# Side-chain preferences of a minibinder against a Fusobacterium EndoU domain

## The starting design

The starting design is a helical minibinder of 65 residues. Its target is an EndoU nuclease domain-containing protein from Fusobacterium, possibly represented here by a single domain. All structures and outcomes described are computational predictions, not measurements.

Target sequence: MDLLKAFKRVEDEKNYYYSKLTTTMEIGGVKFRFFPSIEYALNERAAEELQKNPLTMPIEMQEHIFGEIKRLRNGTIRATGGHAVSDQVKISDIINIQYNNVFQAKVEIYDPVTNQFILKSNNNGISTLFPLYWTRERVLIEAESAFKNKKTHSDINRLNQGYDEGKTKSGTKVDIGRKRLFPQENQ

Starting binder sequence: MLYSKQEVLQELRTMKNAFPDFAKENGIDFDKIIKQVEKMDDLEKINKIIEEVVKKFFEYEKRKK

Predicted starting complex, target first:
């Protein structure tokens, strides 16, 4: 399913949705519940904020969120990141959804050189993703807020793996490495 | 199906942080509402609170040009 088309359709029917106050988006038999008026306003404010304030996150961190293809000298191709659904990141097999609509799924990342989607190379292809209804701008602004307020990780195992922790403006917890940022599992 | 207390509290905290203009212009004290919901056990009444806040938010967003 094309998530961008689903969001545009919901916005076009905005008055209808307000008669229900909440809505359910179903992807692959899995339901995401949210308040459209609130989440669409947050998406709009994120787009406005991005126009006013350049991001301070390293560019490689931003690219990792939306999936990277790395080519090694030995010819190996590695697909990494992919923490937000987009035209570059496809999902299948949704495994788990948390109460804040952060979810786990198998992801494939677009390789523009081969014009193919490649299964994420680690963790059996499983990624933890920001909510489906967050726009690209929303993901970037929320991640930026967590990055600017990052602190020493409270979990010693994650700290030893090189991660700090952060929390986005909307309360989503993230792990923050040198070149990576992604929502935490099991929030 | 009703939202859980945790889901409602998260949404209220999100609105507090993201929409100070809405709170100010409509006389909404999110800290007071959050403390109230934290002490409640009746899920139907908890959901009614967030529904009323969301209705006010929708009306506020419609009035903005």
């Amino acid at each position: 399913m094309d998530l961008l088309k689903a969001f545009k359709r919901v916005e076009d029917e905005k008055n209808y949705y307000y008669s229900k106050l909440t809505t359910t988006m179903e992807i692959g038999g899995v339901k995401f519940r949210f308040f459209p008026s609130i989440e669409y306003a947050l998406n709009e404010r994120a787009a406005e904020e991005l126009q006013k304030n350049p991001l301070t996150m390293p560019i490689e961190m931003q690219e990792h969120i939306f999936g990277e293809i790395k080519r090694l000298r030995n010819g190996t191709i590695r697909a990494t990141g992919g923490h937000a659904v987009s035209d570059q990141v496809k999902i299948s097999d949704i495994i788990n959804i948390q109460y804040n609509n952060v979810f786990q799924a198998k992801v494939e990342i677009y390789d523009p050189v081969t014009n193919q989607f490649i299964l994420k190379s680690n963790n059996n292809g499983i990624s933890t993703l920001f909510p489906l209804y967050w726009t690209r701008e929303r993901v970037l602004i929320e991640a930026e807020s967590a990055f600017k307020n990052k602190k020493t990780h409270s979990d010693i195992n994650r700290l030893n793996q090189g991660y700090d922790e952060g929390k986005t403006k909307s309360g989503t917890k993230v792990d923050i490495g040198r070149k990576r940022l992604f929502p935490q599992e099991n929030q | 199906m009703l939202y859980s207390k945790q889901e409602v509290l998260q949404e209220l905290r999100t609105m507090k942080n993201a929409f100070p203009d809405f709170a100010k212009e409509n006389g909404i004290d999110f800290d007071k509402i959050i403390k109230q919901v934290e002490k409640m056990d009746d899920l139907e009444k908890i959901n009614k609170i967030i529904e009323e806040v969301v209705k006010k938010f929708f009306e506020y967003e419609k009035r903005k040009k």

The binder docks mainly through helices 1 and 4. Helix 1 runs from the target's Arg33 and Tyr99, past Phe35 and Ile38, to the loop bearing Lys169 and Ser170. Helix 4 lies against the target's Tyr18, Leu21, Phe35 and the helix that carries Ser37 to Arg45. Each round tests one substitution on the baseline, the best design up to that point.

## Helix 1 and the Arg45 edge

Round 1 makes Q10V in helix 1, where the binder's glutamine rests against the target's Tyr99 and Asn100. The substitution is predicted to be neutral, and the baseline stands. Valine reaches only Tyr99, which suggests that glutamine gains little from touching Asn100.

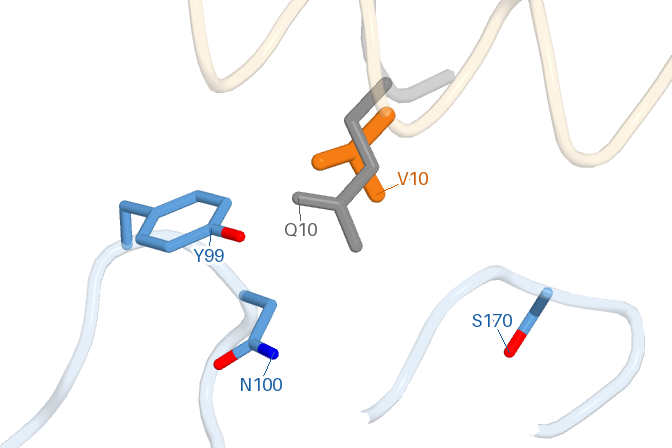
Q10V beside the target's Tyr99, Asn100 and Ser170, with the old side chain in gray, the new one in orange and target residues in blue. In every panel, a dashed line is a polar contact in that particular model; the discussion ignores those that don't recur across predictions.

Round 2 tests D21W in helix 2, replacing an aspartate that forms a salt bridge with the target's Arg45. The variant comes out behind in the prediction and cannot be placed reliably on the target. Lost charge pairing or the bulk of the indole may be responsible.

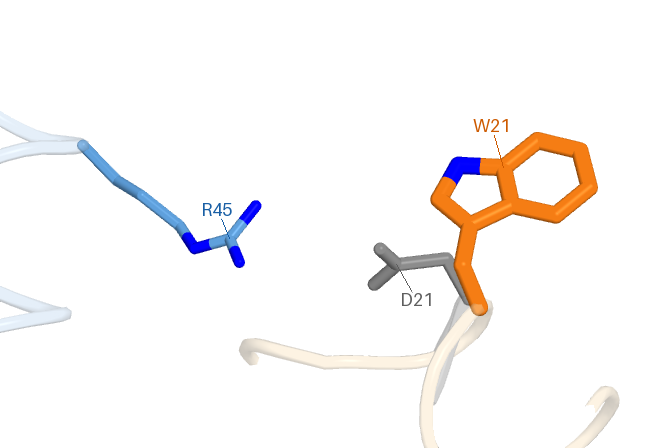
D21W with the target's Arg45.

Round 3 introduces E11W. This helix 1 glutamate touches the target's Phe35 and Ile38 and sits near the like charge of Glu39. Predicted affinity is essentially unchanged, so glutamate stays. Tryptophan spreads over the target's Arg33, Phe34, Phe35 and Ile38 and hydrogen-bonds to Glu39. Elsewhere, the binder's Phe58 reaches the target's Ser19, while the binder's Asn17 loses its hydrogen bond to the target's Lys169 backbone. Gains and losses may cancel.

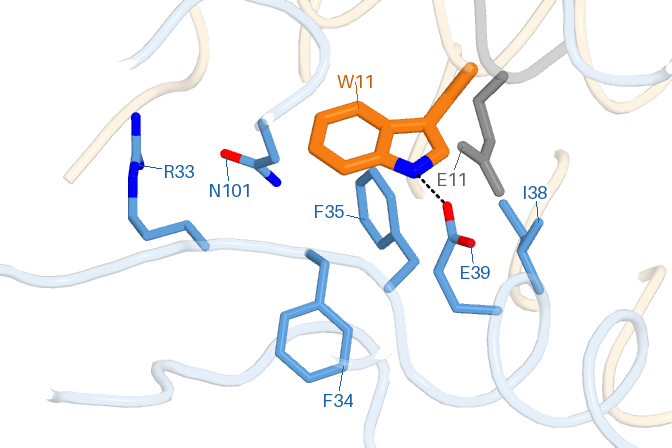
E11W among the target's Arg33, Phe34, Phe35, Ile38 and Glu39.

Round 4 makes Q10R, again at the glutamine facing the target's Tyr99 and Asn100. Predicted affinity falls, and the binding mode becomes uncertain. A long, charged side chain may be hard to accommodate against this loop.

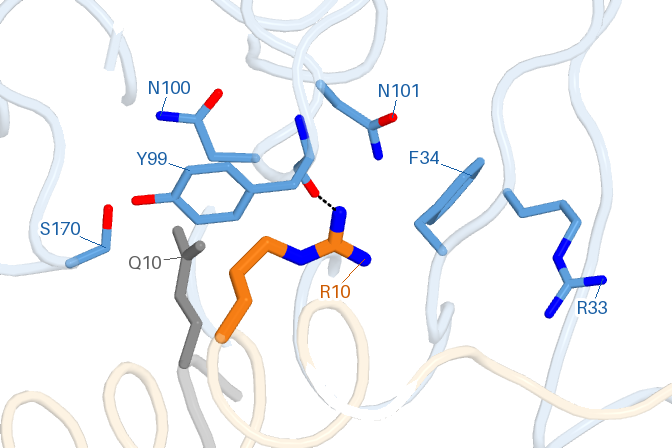
Q10R with the target's Arg33, Tyr99, Asn100 and Ser170.

## Helix 4 and the loop after helix 1

In round 5, F58E replaces a helix 4 phenylalanine that leans on the target's Tyr18. The modelled interface is about as good as before, and the baseline is retained. Glutamate instead touches and hydrogen-bonds to the target's Ser37, while the binder's Phe57 loses that serine and the hydrogen bond from the binder's Asn17 disappears. The position seems to accept either an aromatic or a polar contact.

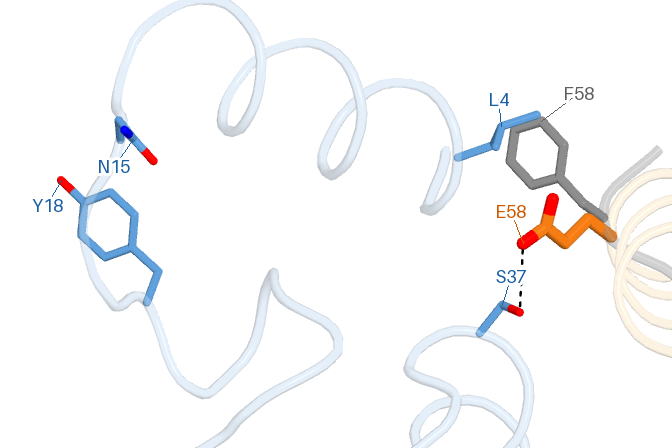
F58E with the target's Tyr18 and Ser37.

Round 6 tests F19Y in the loop after helix 1, where phenylalanine lies against the target's Ala41, Leu42 and Arg45. The substitution is predicted to be deleterious, and no dependable docked model emerges. The added hydroxyl may lack room or a partner on this largely nonpolar patch.

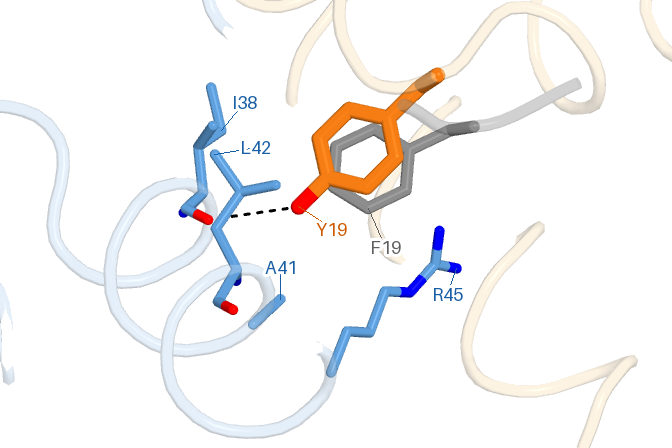
F19Y near the target's Ile38, Ala41, Leu42 and Arg45.

## The Arg33, Tyr99 and Ser170 face

Round 7 makes E7D, shortening the helix 1 side chain that forms a salt bridge with the target's Arg33. The variant comes out behind in the prediction, with its placement unresolved. Because the charge is preserved, shorter reach or aspartate's lower helix propensity is a plausible cause.

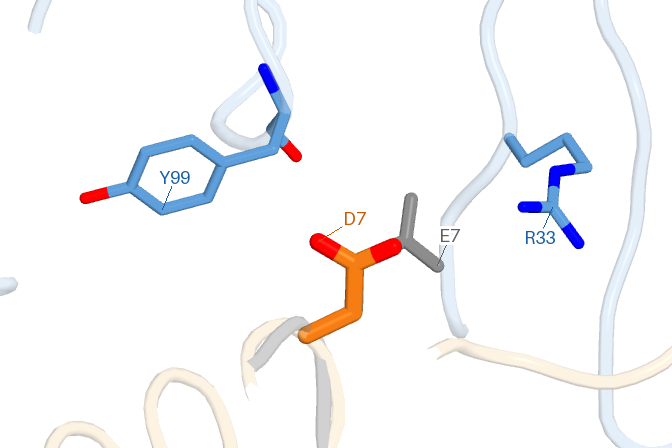
E7D, superimposed on the baseline pose, with the target's Arg33 and Tyr99.

Round 8 introduces T14Y. This helix 1 threonine sits against the target's Ser170 and hydrogen-bonds to its backbone. Predicted affinity falls, and the model settles on no trustworthy arrangement. A large ring probably cannot reproduce threonine's short-range bond.

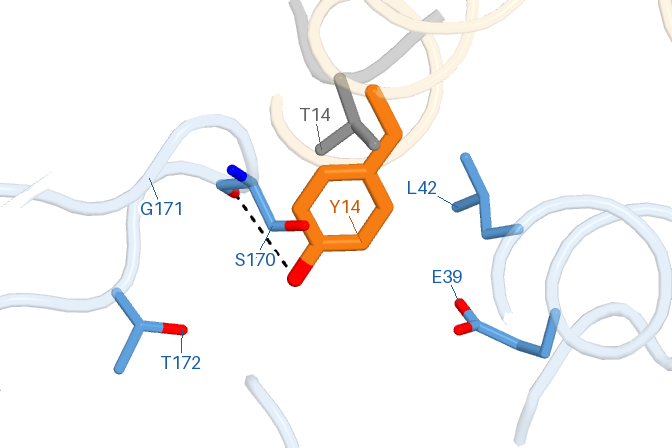
T14Y near the target's Glu39, Leu42 and Ser170.

Round 9 tests Q10H, at the glutamine that meets the target's Tyr99 and Asn100. Predicted affinity rises sharply, and this variant becomes the baseline. Histidine touches the same residues, so contacts alone do not explain the gain. A flat, compact, polar ring may fit this loop better than glutamine, valine or arginine.

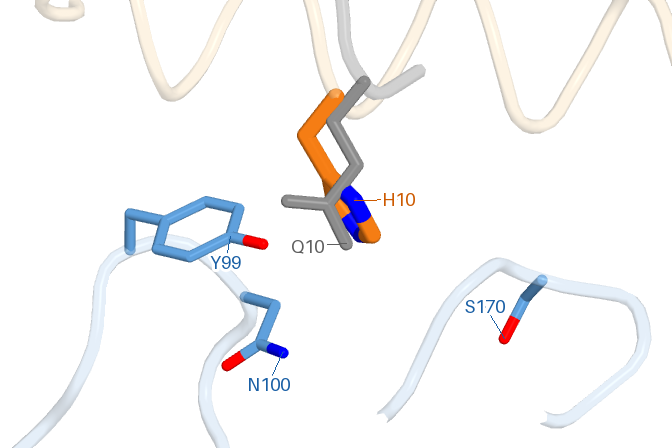
Q10H with the target's Tyr99, Asn100 and Ser170.

Round 10 makes Q6Y, one helical turn earlier, where the binder's glutamine rests on the target's Tyr99. The modelled interface deteriorates markedly. The new tyrosine only grazes Tyr99, suggesting that its rigid ring cannot settle where the flexible glutamine does.

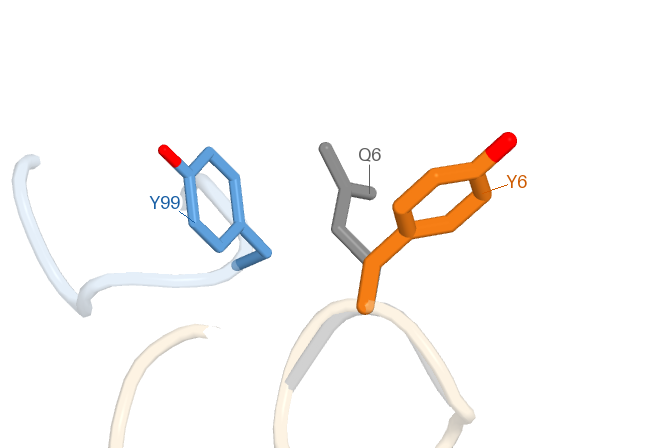
Q6Y with the target's Tyr99.

Round 11 introduces H10L, replacing the histidine against the target's Tyr99 and Asn100. The variant comes out behind in the prediction, and His10 stays. Leucine keeps both partners and the binder's Glu11 picks up the target's Ile38, but the binder's Val54 and Phe58 lose the target's Leu21 and Tyr18, respectively. Hydrophobic bulk apparently does not replace histidine's shape or polarity.

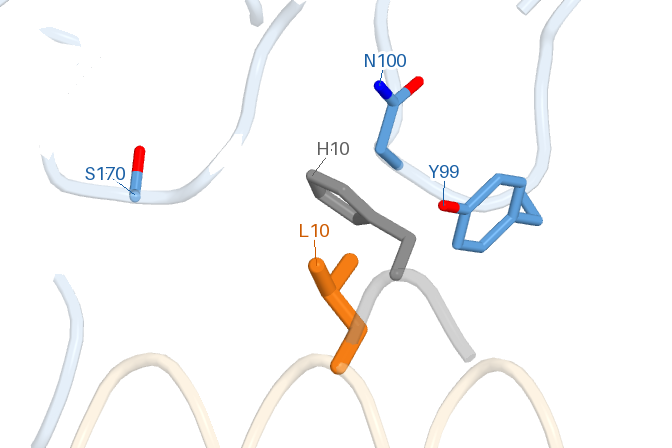
H10L with the target's Tyr99, Asn100 and Ser170.

## Around Phe35

Round 12 tests Y3R in the binder's N-terminal loop. Tyrosine here contacts the target's Thr22, Arg33 and Phe35 and hydrogen-bonds to Thr22 and the Phe34 backbone. The substitution is predicted to be deleterious. Arginine keeps the Thr22 bond and still touches Arg33 and Phe35, but loses the backbone bond and brings a like charge close to Arg33, both likely costs. The binder's Phe58 also parts from the target's Tyr18.

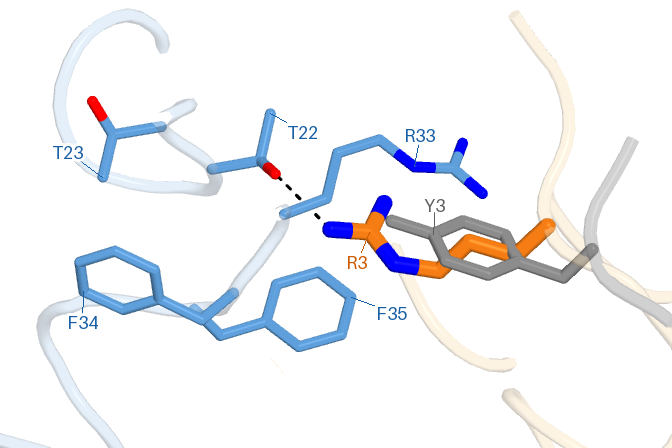
Y3R with the target's Thr22, Arg33, Phe34 and Phe35.

Round 13 makes E11Y, at the glutamate that now touches the target's Phe35 and remains near Glu39. The modelled interface improves, and Tyr11 joins His10 in the baseline. Tyrosine lies against the target's Phe35, Ile38 and Glu39 and hydrogen-bonds to both Glu39 and the Phe35 backbone. Charge relief is probably not the whole reason, since tryptophan also removes the charge yet is predicted to be neutral, albeit on an earlier baseline. The backbone bond may make the difference.

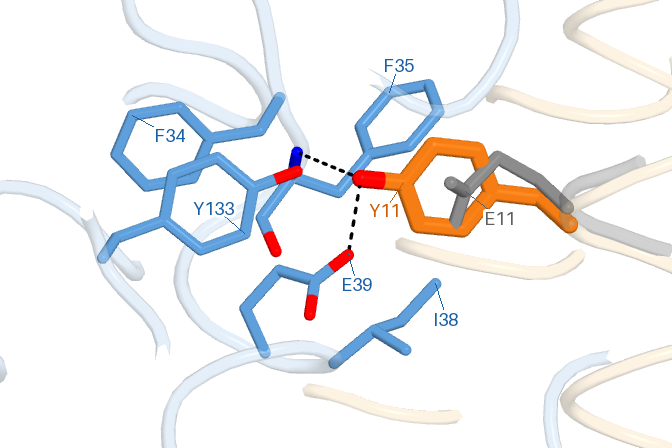
E11Y among the target's Phe34, Phe35, Ile38, Glu39 and Tyr133.

Round 14 introduces Y3L, at the tyrosine bonded to the target's Thr22 and Phe34 backbone. Predicted affinity falls. Leucine still contacts the target's Arg33 and Phe35 but makes neither hydrogen bond, and a new salt bridge from the binder's Lys65 to the target's Glu44 does not compensate. Both replacements of Tyr3 lose the ring and the Phe34 bond, pointing to these as the useful features.

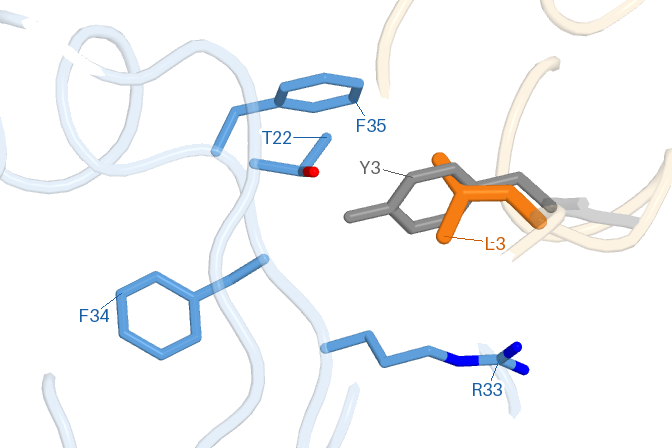
Y3L with the target's Thr22, Arg33, Phe34 and Phe35.

## The Ser170 loop and the Ser37 to Arg45 helix

Round 15 tests A18H at the end of helix 1, where the binder's alanine engages the target only through a backbone hydrogen bond to Arg45. The variant comes out far ahead in the prediction and becomes the baseline. Histidine keeps that bond, nestles against the target's Leu42 and Lys169, and hydrogen-bonds to Ser170. The binder's Asn17 also regains its bond to the Lys169 backbone. The ring likely fills space that alanine leaves empty between the target's helix and loop.

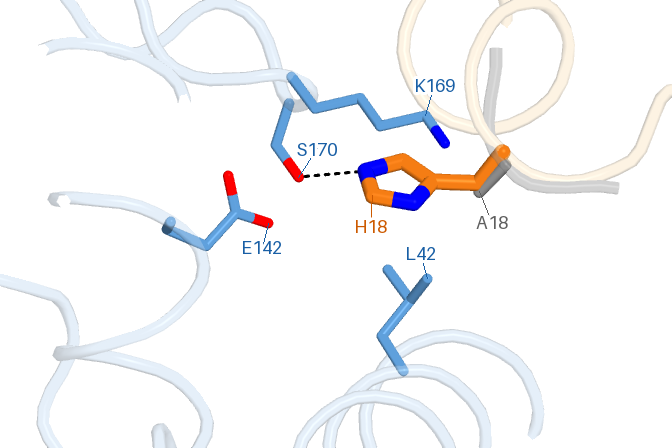
A18H with the target's Leu42, Glu142, Lys169 and Ser170.

Round 16 makes T14R, replacing the threonine bonded to the target's Ser170 backbone. The modelled interface deteriorates. Arginine forms a salt bridge with the target's Glu39 and touches Leu42 and Ser170, and the binder's His10 reaches the target's Gly171. However, the backbone bond is lost and the new charge approaches the target's Arg138. Together with T14Y, this suggests that a small hydrogen-bonding residue suits the site.

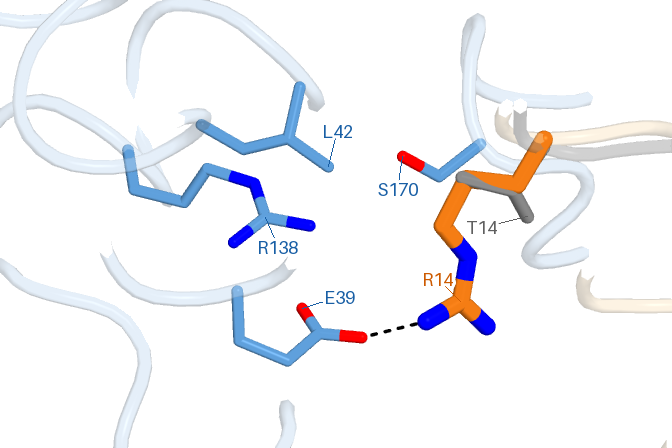
T14R with the target's Glu39, Leu42, Arg138 and Ser170.

Round 17 introduces F57D in helix 4, where phenylalanine covers the target's Ser37, Ile38 and Ala41. The substitution is predicted to be strongly deleterious, and the complex can no longer be modelled with confidence. A short carboxylate is presumably a poor match for this mostly nonpolar surface.

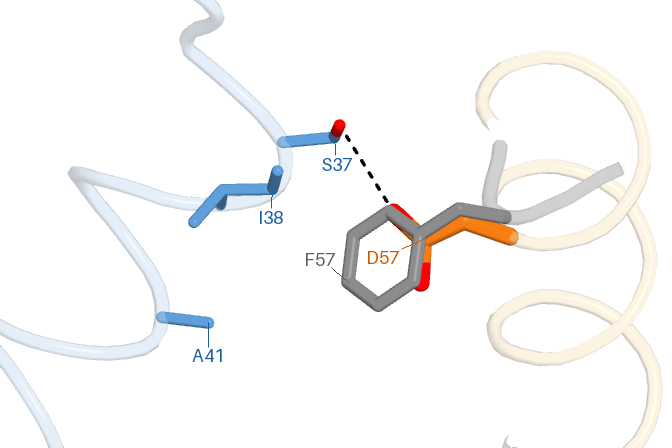
F57D with the target's Ser37, Ile38 and Ala41.

## The resulting design

The best design carries Q10H, E11Y and A18H. It comes out far ahead of the starting design in the prediction, and its interface is modelled with confidence.

Final binder sequence: MLYSKQEVLHYLRTMKNHFPDFAKENGIDFDKIIKQVEKMDDLEKINKIIEEVVKKFFEYEKRKK

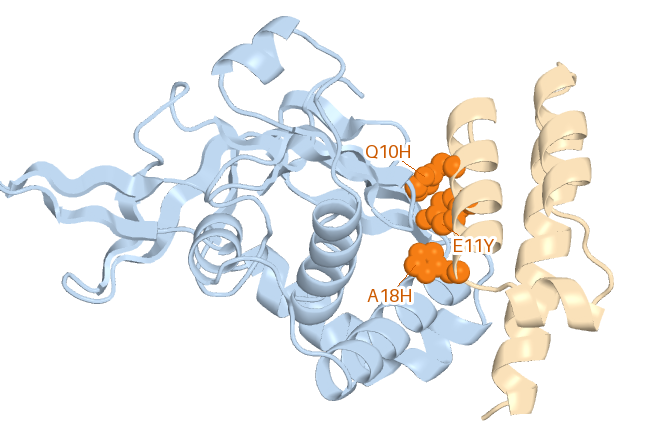
The final complex, with the target in pale blue, the binder in pale orange and side chains that differ from the start as orange spheres.

## What this target wants from a binder

The predictions favor rings that combine close contact with polarity along helix 1: His10 against the target's Tyr99 and Asn100, Tyr11 bonded to its Glu39 and Phe35 backbone, and His18 between its Leu42 and Ser170 loop. They also favor keeping the binder's Tyr3 and Glu7 by the target's Arg33, Gln6 on Tyr99, and the small Thr14 at the Ser170 backbone.

The target helix bearing Ile38, Ala41 and Leu42 appears to want nonpolar cover, supplied by the binder's Phe19 and Phe57. Binder position 58 is more permissive. Aspartate is preferred to tryptophan at binder position 21, although its salt bridge is absent from the final model, where the binder's Glu61 pairs with the target's Arg45.

The predictions disfavor arginine at binder positions 3, 10 and 14, large rings at 6 and 14, a shorter acid at 7, a hydroxyl at 19 and a carboxylate at 57. Extra contacts alone do not ensure higher predicted affinity, particularly when they cost a hydrogen bond to the target's backbone.